# Fitting a nanobody to the head-to-tail stopper

The head-to-tail stopper presents a chemically mixed surface, with nonpolar side chains, charged groups and exposed backbone lying close together on strands and loops. A binder must cover the nonpolar parts while compensating any polar group that it strips of water. The problem is to decide which side chain suits each spot.

Target sequence: MILDDRPHKLQYLITAPGYEDKNGDYHQGESRWEGDIPCRNVPAGKAEQKQFEDGAVRTYSATIRLDAECREFTVGDRVKLFLSGDIVRECEVKGFHRYQLYAKLWV

Starting nanobody: QLQLVESGGGLVQAGGSLRLSCTASGSTYAMGWFRQGPGKEREFVAVIIWSLGNTYYVDSVKGRFTISRDNAKNTLYLQMNSLKSEDTAVYYCAAAASRRDRRFDYWGKGTRVTVSS

Structure prediction before any mutation:
């Protein structure tokens, strides 16, 4: 019984909204890496193109398997992967889909 | 179109407590509190990321103020404890309707808090 093996960890970047003051100066919201989500990173072997549900064609290089009950991810979200051998990768989300038994990110 | 209504302001002695409320007319990505003291610029106080629950505070209120939410009522709260005269301000509820906006675009009219020494 080794299905759904999730040897990797994922963090996501949360940026609080910013605001514009009365002088027109923009103040950036705070950003922090959050979470410790078990996942499985599956490299595609090479960069691949896919048409996503919003109709856009995007290039991705890996997929990430998550629990089906994970948070919702949106195109453009930043994620950080903690892989085997202390390798850390920072990626941008290219797509997200929630299936009945798991969820998938394209990065 | 998103509307925000604050309540709970009032007069309180230093060391006292107040709880502010803000009801939103719809879903939000994030909600927070700002304040404007006499003769000062409006400043950030606290924010909660609605669905995830992450909170952030300005340093001057850490340990004294707690931001929270009631998802069923679309209501944001600010529990203010150990109030100081420096906390005297009009407190504004603010919201970012979606994560794409990345800024607070919706504002309430404010509720006044006066802390007497």
């Amino acid at each position: 019984m080794i299905l759904d093996d999730r040897p990797h960890k994922l963090q996501y970047l949360i940026t609080a909204p910013g605001y514009e003051d009365k002088n027109g100066d923009y103040h950036q919201g705070e950003s922090r890496w959050e979470g410790d989500i078990p996942c499985r990173n599956v490299p595609a072997g090479k960069a691949e193109q896919k048409q996503f549900e919003d109709g856009a064609v995007r290039t991705y290089s890996a997929t990430i398997r998550l629990d089906a009950e994970c948070r919702e991810f949106t195109v453009g979200d930043r994620v950080k992967l903690f892989l085997s051998g202390d390798i850390v990768r920072e990626c941008e989300v290219k797509g997200f889909h929630r299936y009945q038994l798991y969820a998938k990110l394209w990065v | 179109q998103l509307q925000l209504v604050e309540s709970g302001g009032g007069l309180v002695q230093a060391g006292g407590s107040l709880r502010l409320s803000c009801t939103a007319s719809g879903s939000t990505y994030a909600m927070g509190w700002f304040r404007q003291g006499p003769g000062k610029e409006r400043e950030f106080v606290a924010v909660i990321i609605w669905s995830l629950g992450n909170t952030y505070y300005v340093d001057s209120v850490k340990g004294r103020f707690t931001i929270s939410r009631d998802n069923a009522k679309n209501t944001l709260y600010l529990q203010m404890n150990s109030l100081k005269s420096e906390d005297t301000a009009v407190y504004y509820c603010a919201a970012a309707a979606s994560r794409r906006d990345r800024r607070f675009d919706y504002w309430g009219k404010g509720t006044r808090v006066t802390v007497s020494s």

All structures and binding effects described here are computed, and none has been measured. Residues are numbered sequentially along each chain, without an antibody numbering scheme. Each mutant is built on the current lead, the best design so far, and compared with it.

## 1. Y29I and L52I

In the starting binder, Tyr29 rests on target Pro17, and Leu52 touches target Ile14 and Arg71. Were the binder to take on Y29I and L52I, the predicted result would be a large loss of binding.

No reliable bound arrangement emerges, and both changes are dropped. Losing the aromatic ring or moving a branch closer to the backbone could spoil the fit, but the effects cannot be separated.

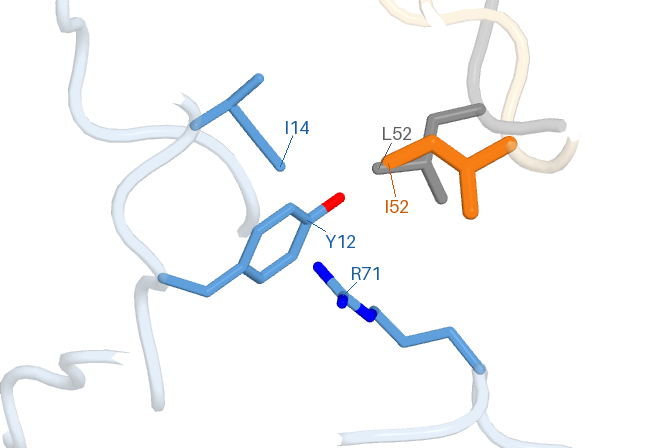
The L52I change, with the old side chain in gray, the new one in orange, and target Tyr12, Ile14 and Arg71 in blue. These views use one predicted model apiece and draw its polar contacts as dashes; a bond that most other predictions lack is treated as absent in the text.

## 2. A96F

Binder Ala96 sets its methyl group against target Pro17. Carrying A96F, the modelled complex appears less stable than the current lead.

The mutant cannot be placed on the target with confidence. A phenyl ring probably needs more room than this position offers, and alanine stays.

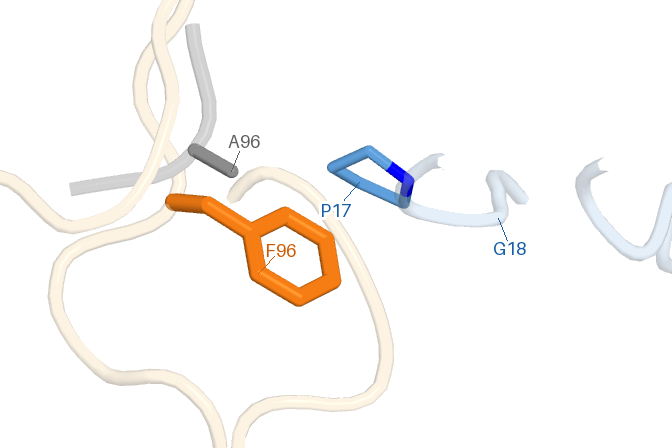
The A96F change beside target Pro17 and Gly18.

## 3. F104Y

Binder Phe104 lies against target Pro17 and forms a main-chain hydrogen bond with the backbone of target Gly18. In terms of predicted binding, F104Y puts the mutant about on par with the current lead.

Tyr104 keeps the proline contact but loses the hydrogen bond, while binder Arg100 gains one to the backbone of target Val75. The retained ring may explain the tolerance. The change is not adopted.

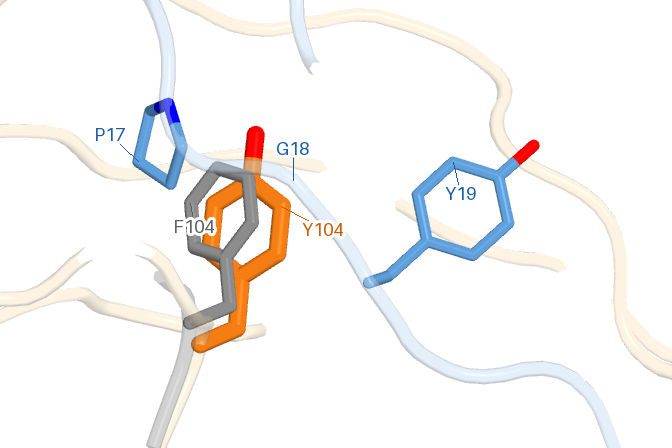
The F104Y change with target Pro17, Gly18 and Tyr19.

## 4. N54R and F104H

Binder Asn54 touches and hydrogen-bonds to target Glu34, while binder Phe104 engages target Pro17 and Gly18. Incorporating N54R and F104H is predicted to reduce affinity sharply.

There is no dependable structure to inspect. Histidine is a smaller, more polar cover for proline, and arginine may be too long for its site, so either could be responsible. Neither is kept.

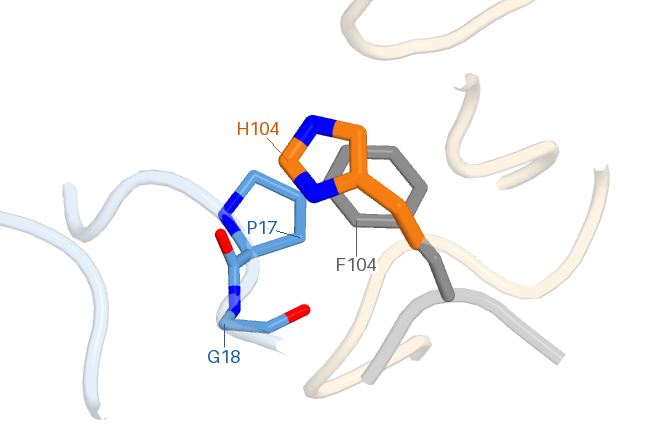
The F104H change near target Pro17 and Gly18.

## 5. Y29V and N54K

Binder Tyr29 meets target Pro17, and binder Asn54 pairs with target Glu34. When Y29V and N54K are put into the binder, computed affinity falls.

The binding geometry is uncertain, and the pair is discarded. Valine may lack the reach of tyrosine, and any attraction between lysine and the glutamate is apparently too weak to rescue the combination.

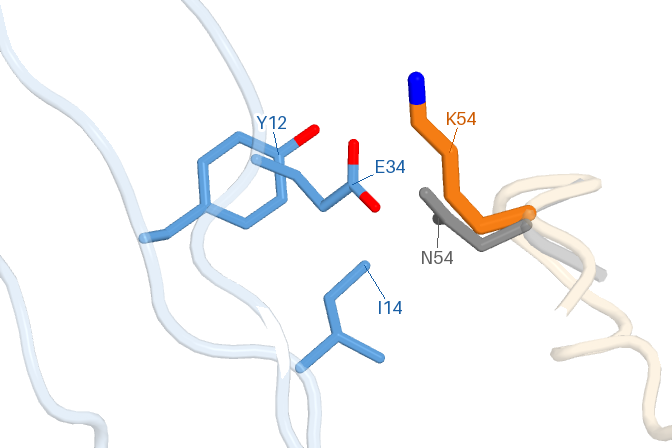
The N54K change with target Tyr12, Ile14 and Glu34.

## 6. R103M

Binder Arg103 forms a salt bridge with target Glu20 and leans on target Tyr26. Were the binder to take on R103M, essentially no change in binding would be expected.

Met103 touches target Tyr19, Glu20 and Tyr26, while the backbone of binder Arg102 loses its hydrogen bond to that Tyr26. New packing may offset the lost polar interactions, or the salt bridge may be worth little in water. The current lead stands.

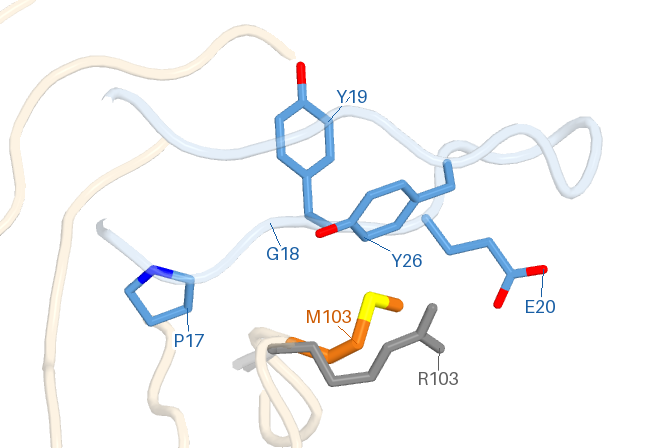
The R103M change among target Tyr19, Glu20 and Tyr26.

## 7. F104V

Binder Phe104 covers target Pro17 with its ring and holds target Gly18 through its backbone. Carrying F104V, the modelled complex appears far less stable than the current lead.

No trustworthy placement is found, and phenylalanine stays. Since tyrosine is tolerated here and valine is not, the position seems to need a broad ring as well as nonpolar character.

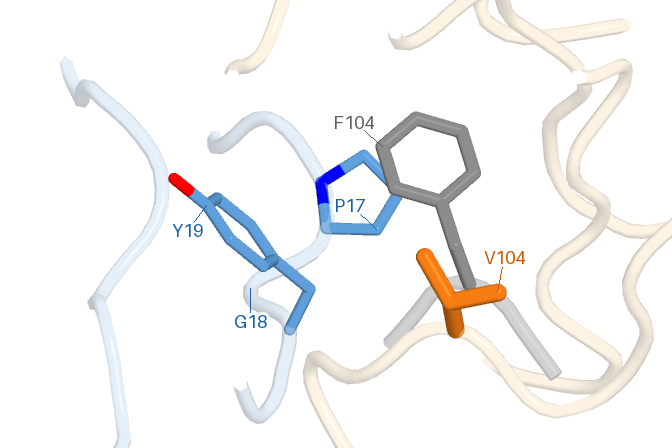
The F104V change beside target Pro17, Gly18 and Tyr19.

## 8. R99K and R103Q

Binder Arg99 forms a salt bridge with target Asp77 but lies near the like charge of target Arg71. Binder Arg103 engages target Glu20 and Tyr26. In terms of predicted binding, R99K with R103Q makes the mutant superior to the current lead.

Lys99 keeps both charged neighbors and adds a hydrogen bond to target Thr74. Gln103 gives up the arginine's contacts and touches target Gly18. The shorter lysine may fit its polar surroundings better, although neither change can be credited alone. Both are carried forward.

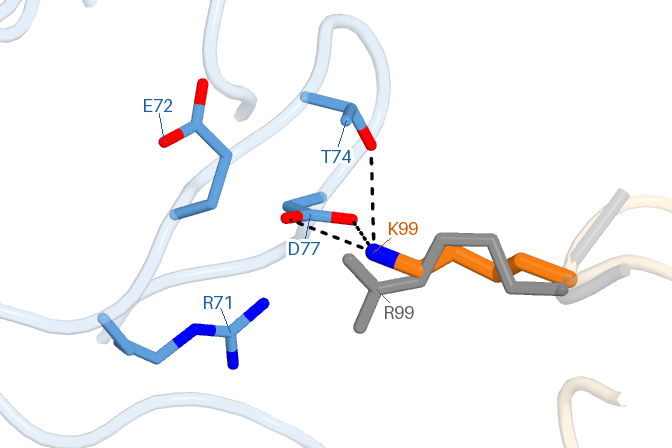
The R99K change with target Arg71, Thr74 and Asp77.

## 9. A96K

Binder Ala96 sits against target Pro17. Incorporating A96K is expected to reduce affinity greatly.

The model settles on no convincing complex, so alanine is retained. Phenylalanine and lysine both fare poorly here, which suggests limited space. Lysine may also pay for burying a charge.

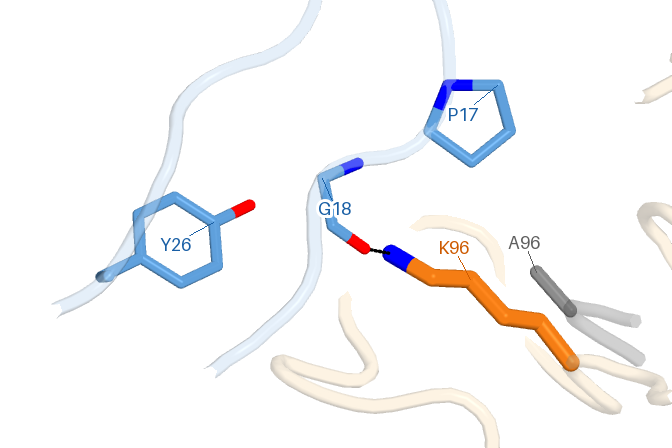
The A96K change near target Pro17, Gly18 and Tyr26.

## 10. N54R

Binder Asn54 touches target Glu34 and donates a hydrogen bond to it. When N54R alone is put into the binder, predicted affinity falls steeply.

The bound arrangement is too uncertain to reveal a cause, though the site may not accommodate a long, charged side chain. The change is rejected. Because it is damaging by itself, mutant 4 says little about histidine at binder position 104.

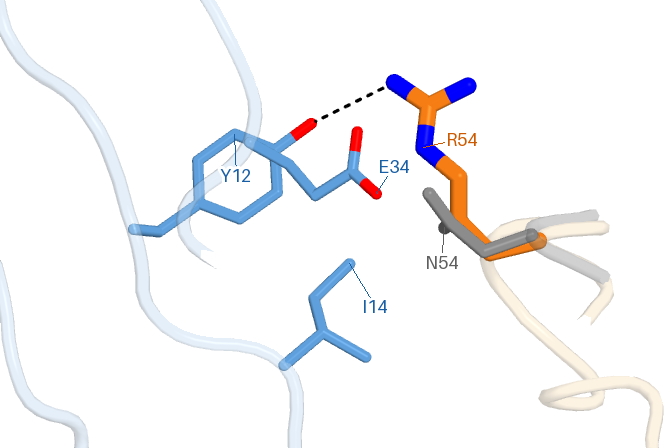
The N54R change beside target Tyr12, Ile14 and Glu34.

## 11. Y56F

In the current lead, binder Tyr56 lies across target Ile14, Ala16, Glu30 and Arg32 and hydrogen-bonds to target Glu34. Were the binder to take on Y56F, the predicted result would be improved binding.

Phe56 loses that hydrogen bond but extends its packing to target Thr15 and Ser31. The backbone of binder Thr55 now bonds to target Arg32, and binder Asn54 and Gln103 reach target Ile14 and Tyr26, respectively. In exchange, binder Tyr29, Ile49 and Leu52 lose their respective links to target Thr15, Ala16 and Ile14. Removing the hydroxyl plausibly lets the ring settle more comfortably against the strands. This mutant becomes the current lead.

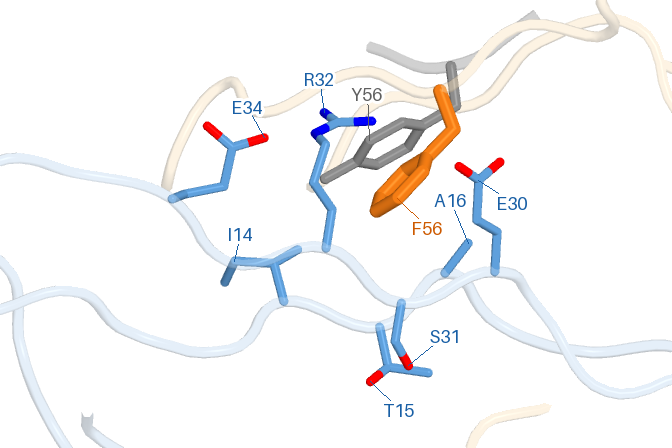
The Y56F change with target Ile14, Thr15, Ala16, Glu30, Ser31, Arg32 and Glu34.

## 12. I49V

Binder Ile49 makes a nonpolar contact with target Ile14. Carrying I49V, the computed complex appears less stable than the current lead.

Val49 still reaches the same residue, but binder Tyr29 loses touch with target Pro17. The smaller side chain probably fills the space less completely, and isoleucine stays.

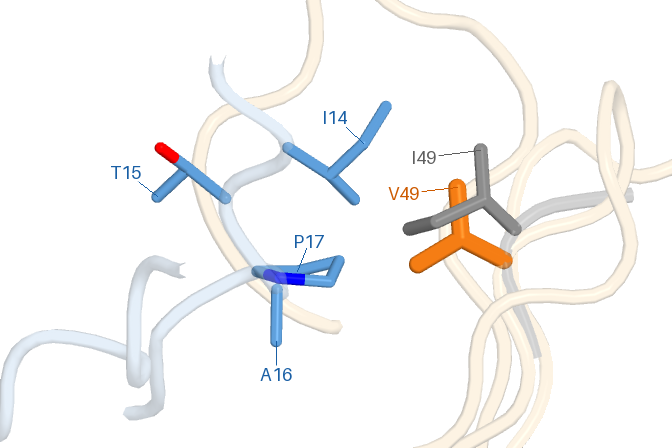
The I49V change alongside target Ile14, Thr15, Ala16 and Pro17.

## 13. Q103D

Binder Gln103 now rests against target Tyr26. In terms of expected binding, Q103D leaves the mutant roughly level with the current lead.

Asp103 touches target Gly18 and Tyr26 and hydrogen-bonds to the latter. Meanwhile, binder Arg102 loses its backbone bond to that tyrosine, and binder Tyr29 leaves target Pro17. Gains and losses seem to cancel at this permissive position. Glutamine is kept.

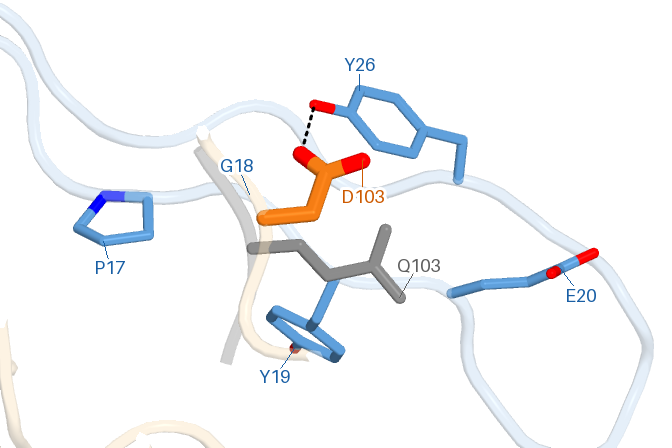
The Q103D change with target Gly18, Glu20 and Tyr26.

## 14. Y29S and F56Y

Binder Tyr29 touches target Pro17, while binder Phe56 spans target Ile14 to Ala16 and Glu30 to Arg32. Incorporating Y29S and F56Y is predicted to reduce affinity severely.

Ser29 makes no lasting contact. Tyr56 hydrogen-bonds to the backbone of target Ile14 but no longer touches target Thr15 or Ser31. Gains elsewhere, including a bond from binder Arg42 to the backbone of target Glu20, do not compensate. Reversing a favorable change probably explains part of the loss, and the small serine may add to it. Both changes are dropped.

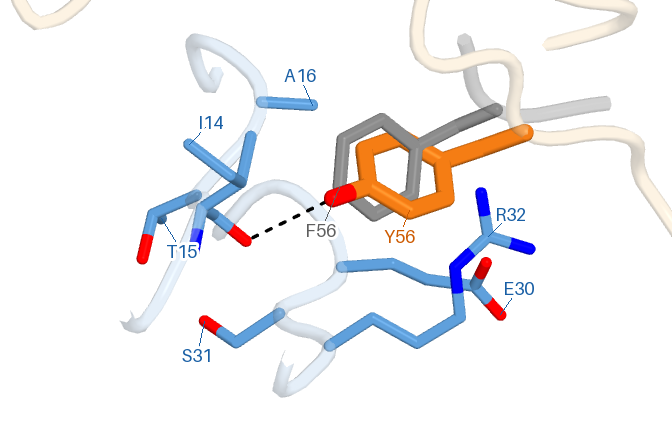
The F56Y change with target Ile14 to Ala16 and Glu30 to Arg32.

## 15. L52G and F56Y

Binder Leu52 lies against target Arg71, and binder Phe56 covers the patch around target Ile14 and Arg32. When L52G and F56Y are put into the binder, computed affinity drops sharply.

Gly52 has no persistent partner, and Tyr56 returns to its narrower footprint and its bond with target Glu34. Among other shifts, binder Thr55 and Lys99 lose their hydrogen bonds to target Arg32 and Thr74. Glycine removes packing surface and may loosen the loop, compounding the return of the hydroxyl. The current lead is unchanged.

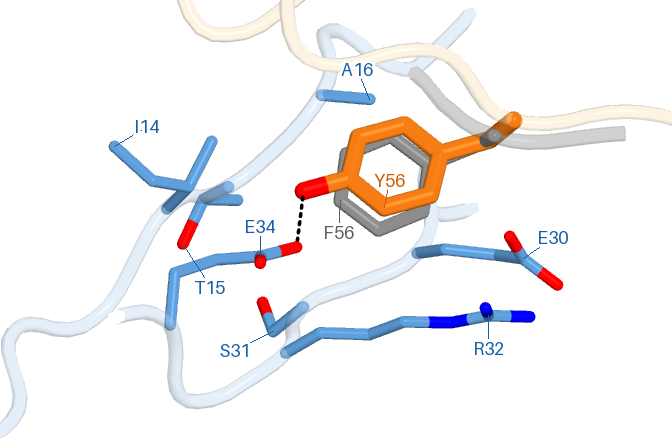
The F56Y change near target Ile14, Ala16, Glu30, Arg32 and Glu34.

## 16. N54I

Binder Asn54 now touches target Ile14 and Glu34, with a hydrogen bond to the glutamate. Were the binder to take on N54I, an improvement in binding would be expected.

Ile54 keeps both neighbors without the hydrogen bond, and binder Tyr29 loses its contact with target Pro17. A compact nonpolar side chain probably suits the target's isoleucine and the carbon stem of its glutamate. This reading also fits the poor results with arginine and, less directly, lysine. The change joins the current lead.

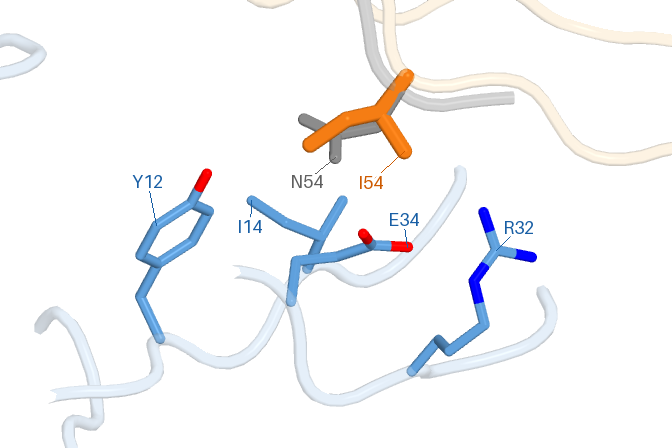
The N54I change among target Tyr12, Ile14, Arg32 and Glu34.

## 17. F56Q

Binder Phe56 contacts target Ile14, Ala16, Glu30, Ser31 and Arg32. Carrying F56Q, the modelled complex appears much less stable than the current lead.

Gln56 touches only target Arg32, and binder Lys62 comes close to that residue's like charge. A flexible amide apparently cannot replace the broad face of the ring, so phenylalanine stays.

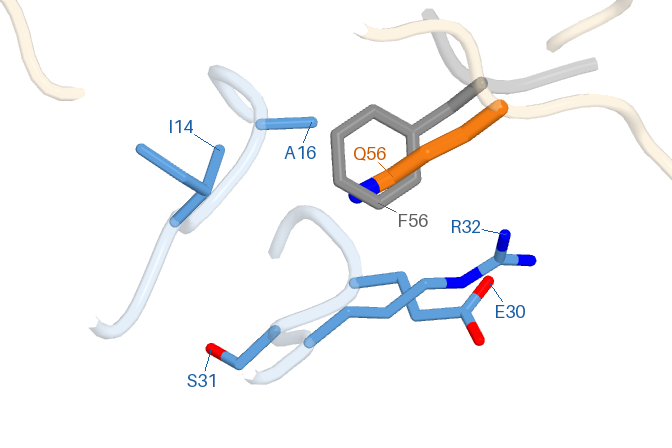
The F56Q change with target Ile14, Ala16, Glu30, Ser31 and Arg32.

## 18. F104Y

Binder Phe104 still rests on target Pro17 and pairs backbone to backbone with target Gly18. In terms of predicted binding, F104Y leaves the mutant about equal to the current lead.

Tyr104 preserves these interactions and also presses against the glycine. Binder Phe44 gains contact with target Tyr19, while binder Gln103 loses contact with target Gly18. Again the ring seems to matter more than the hydroxyl, and the change is not adopted.

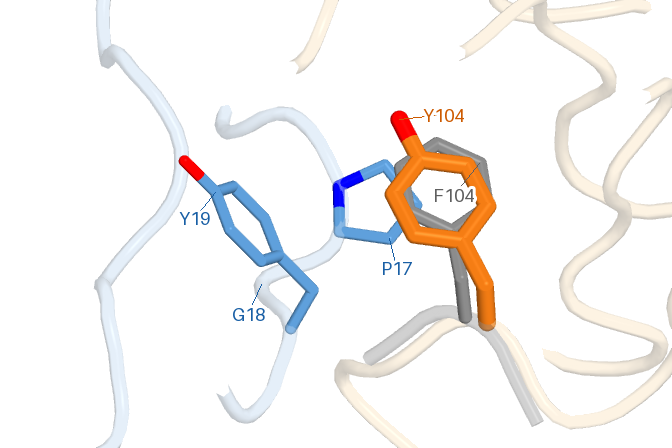
The F104Y change next to target Pro17, Gly18 and Tyr19.

## What this target wants from a binder

The best design is mutant 16, which carries N54I, Y56F, R99K and R103Q. Its interface is modelled with confidence, and it is predicted to bind far better than the starting nanobody.

Final sequence: QLQLVESGGGLVQAGGSLRLSCTASGSTYAMGWFRQGPGKEREFVAVIIWSLGITFYVDSVKGRFTISRDNAKNTLYLQMNSLKSEDTAVYYCAAAASKRDRQFDYWGKGTRVTVSS

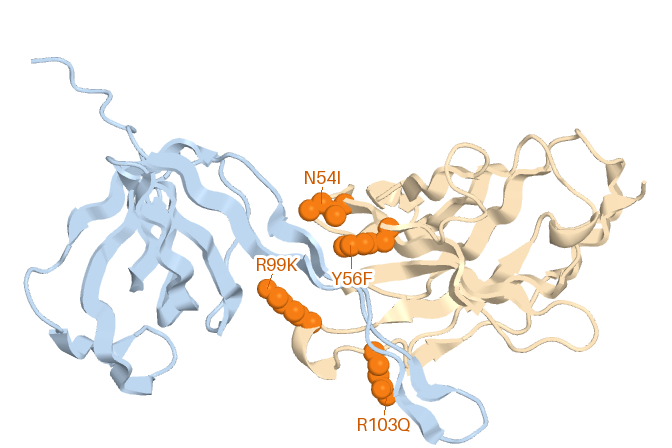
The final complex, with the target in pale blue, the binder in pale orange, and the side chains that differ from the start as orange spheres.

The predictions favor close nonpolar packing around target Ile14 and Pro17. Near Ile14, the binder does best with phenylalanine at 56, isoleucine at 49 and 54, and Leu52 retained. Against Pro17, it does best with a small alanine at 96 and phenylalanine or tyrosine at 104. Binder Ala30 and Phe34 add contacts with target Pro17 and Tyr19, and the backbones of binder Thr55, Arg102 and Phe104 supply hydrogen bonds.

Among the polar positions, binder Lys99 appears well suited to target Thr74 and Asp77, although its benefit is seen only together with Gln103. Binder position 103 accepts varied side chains and does not seem to need a salt bridge.

The predictions argue against bulk at binder position 96, valine at 49 or 104, polar groups at 56, and long cationic side chains at 54, despite the nearby target glutamate. Every mutant that replaces binder Tyr29 or Leu52 also loses predicted affinity, but each carries a second change, so the case for keeping those residues is less certain.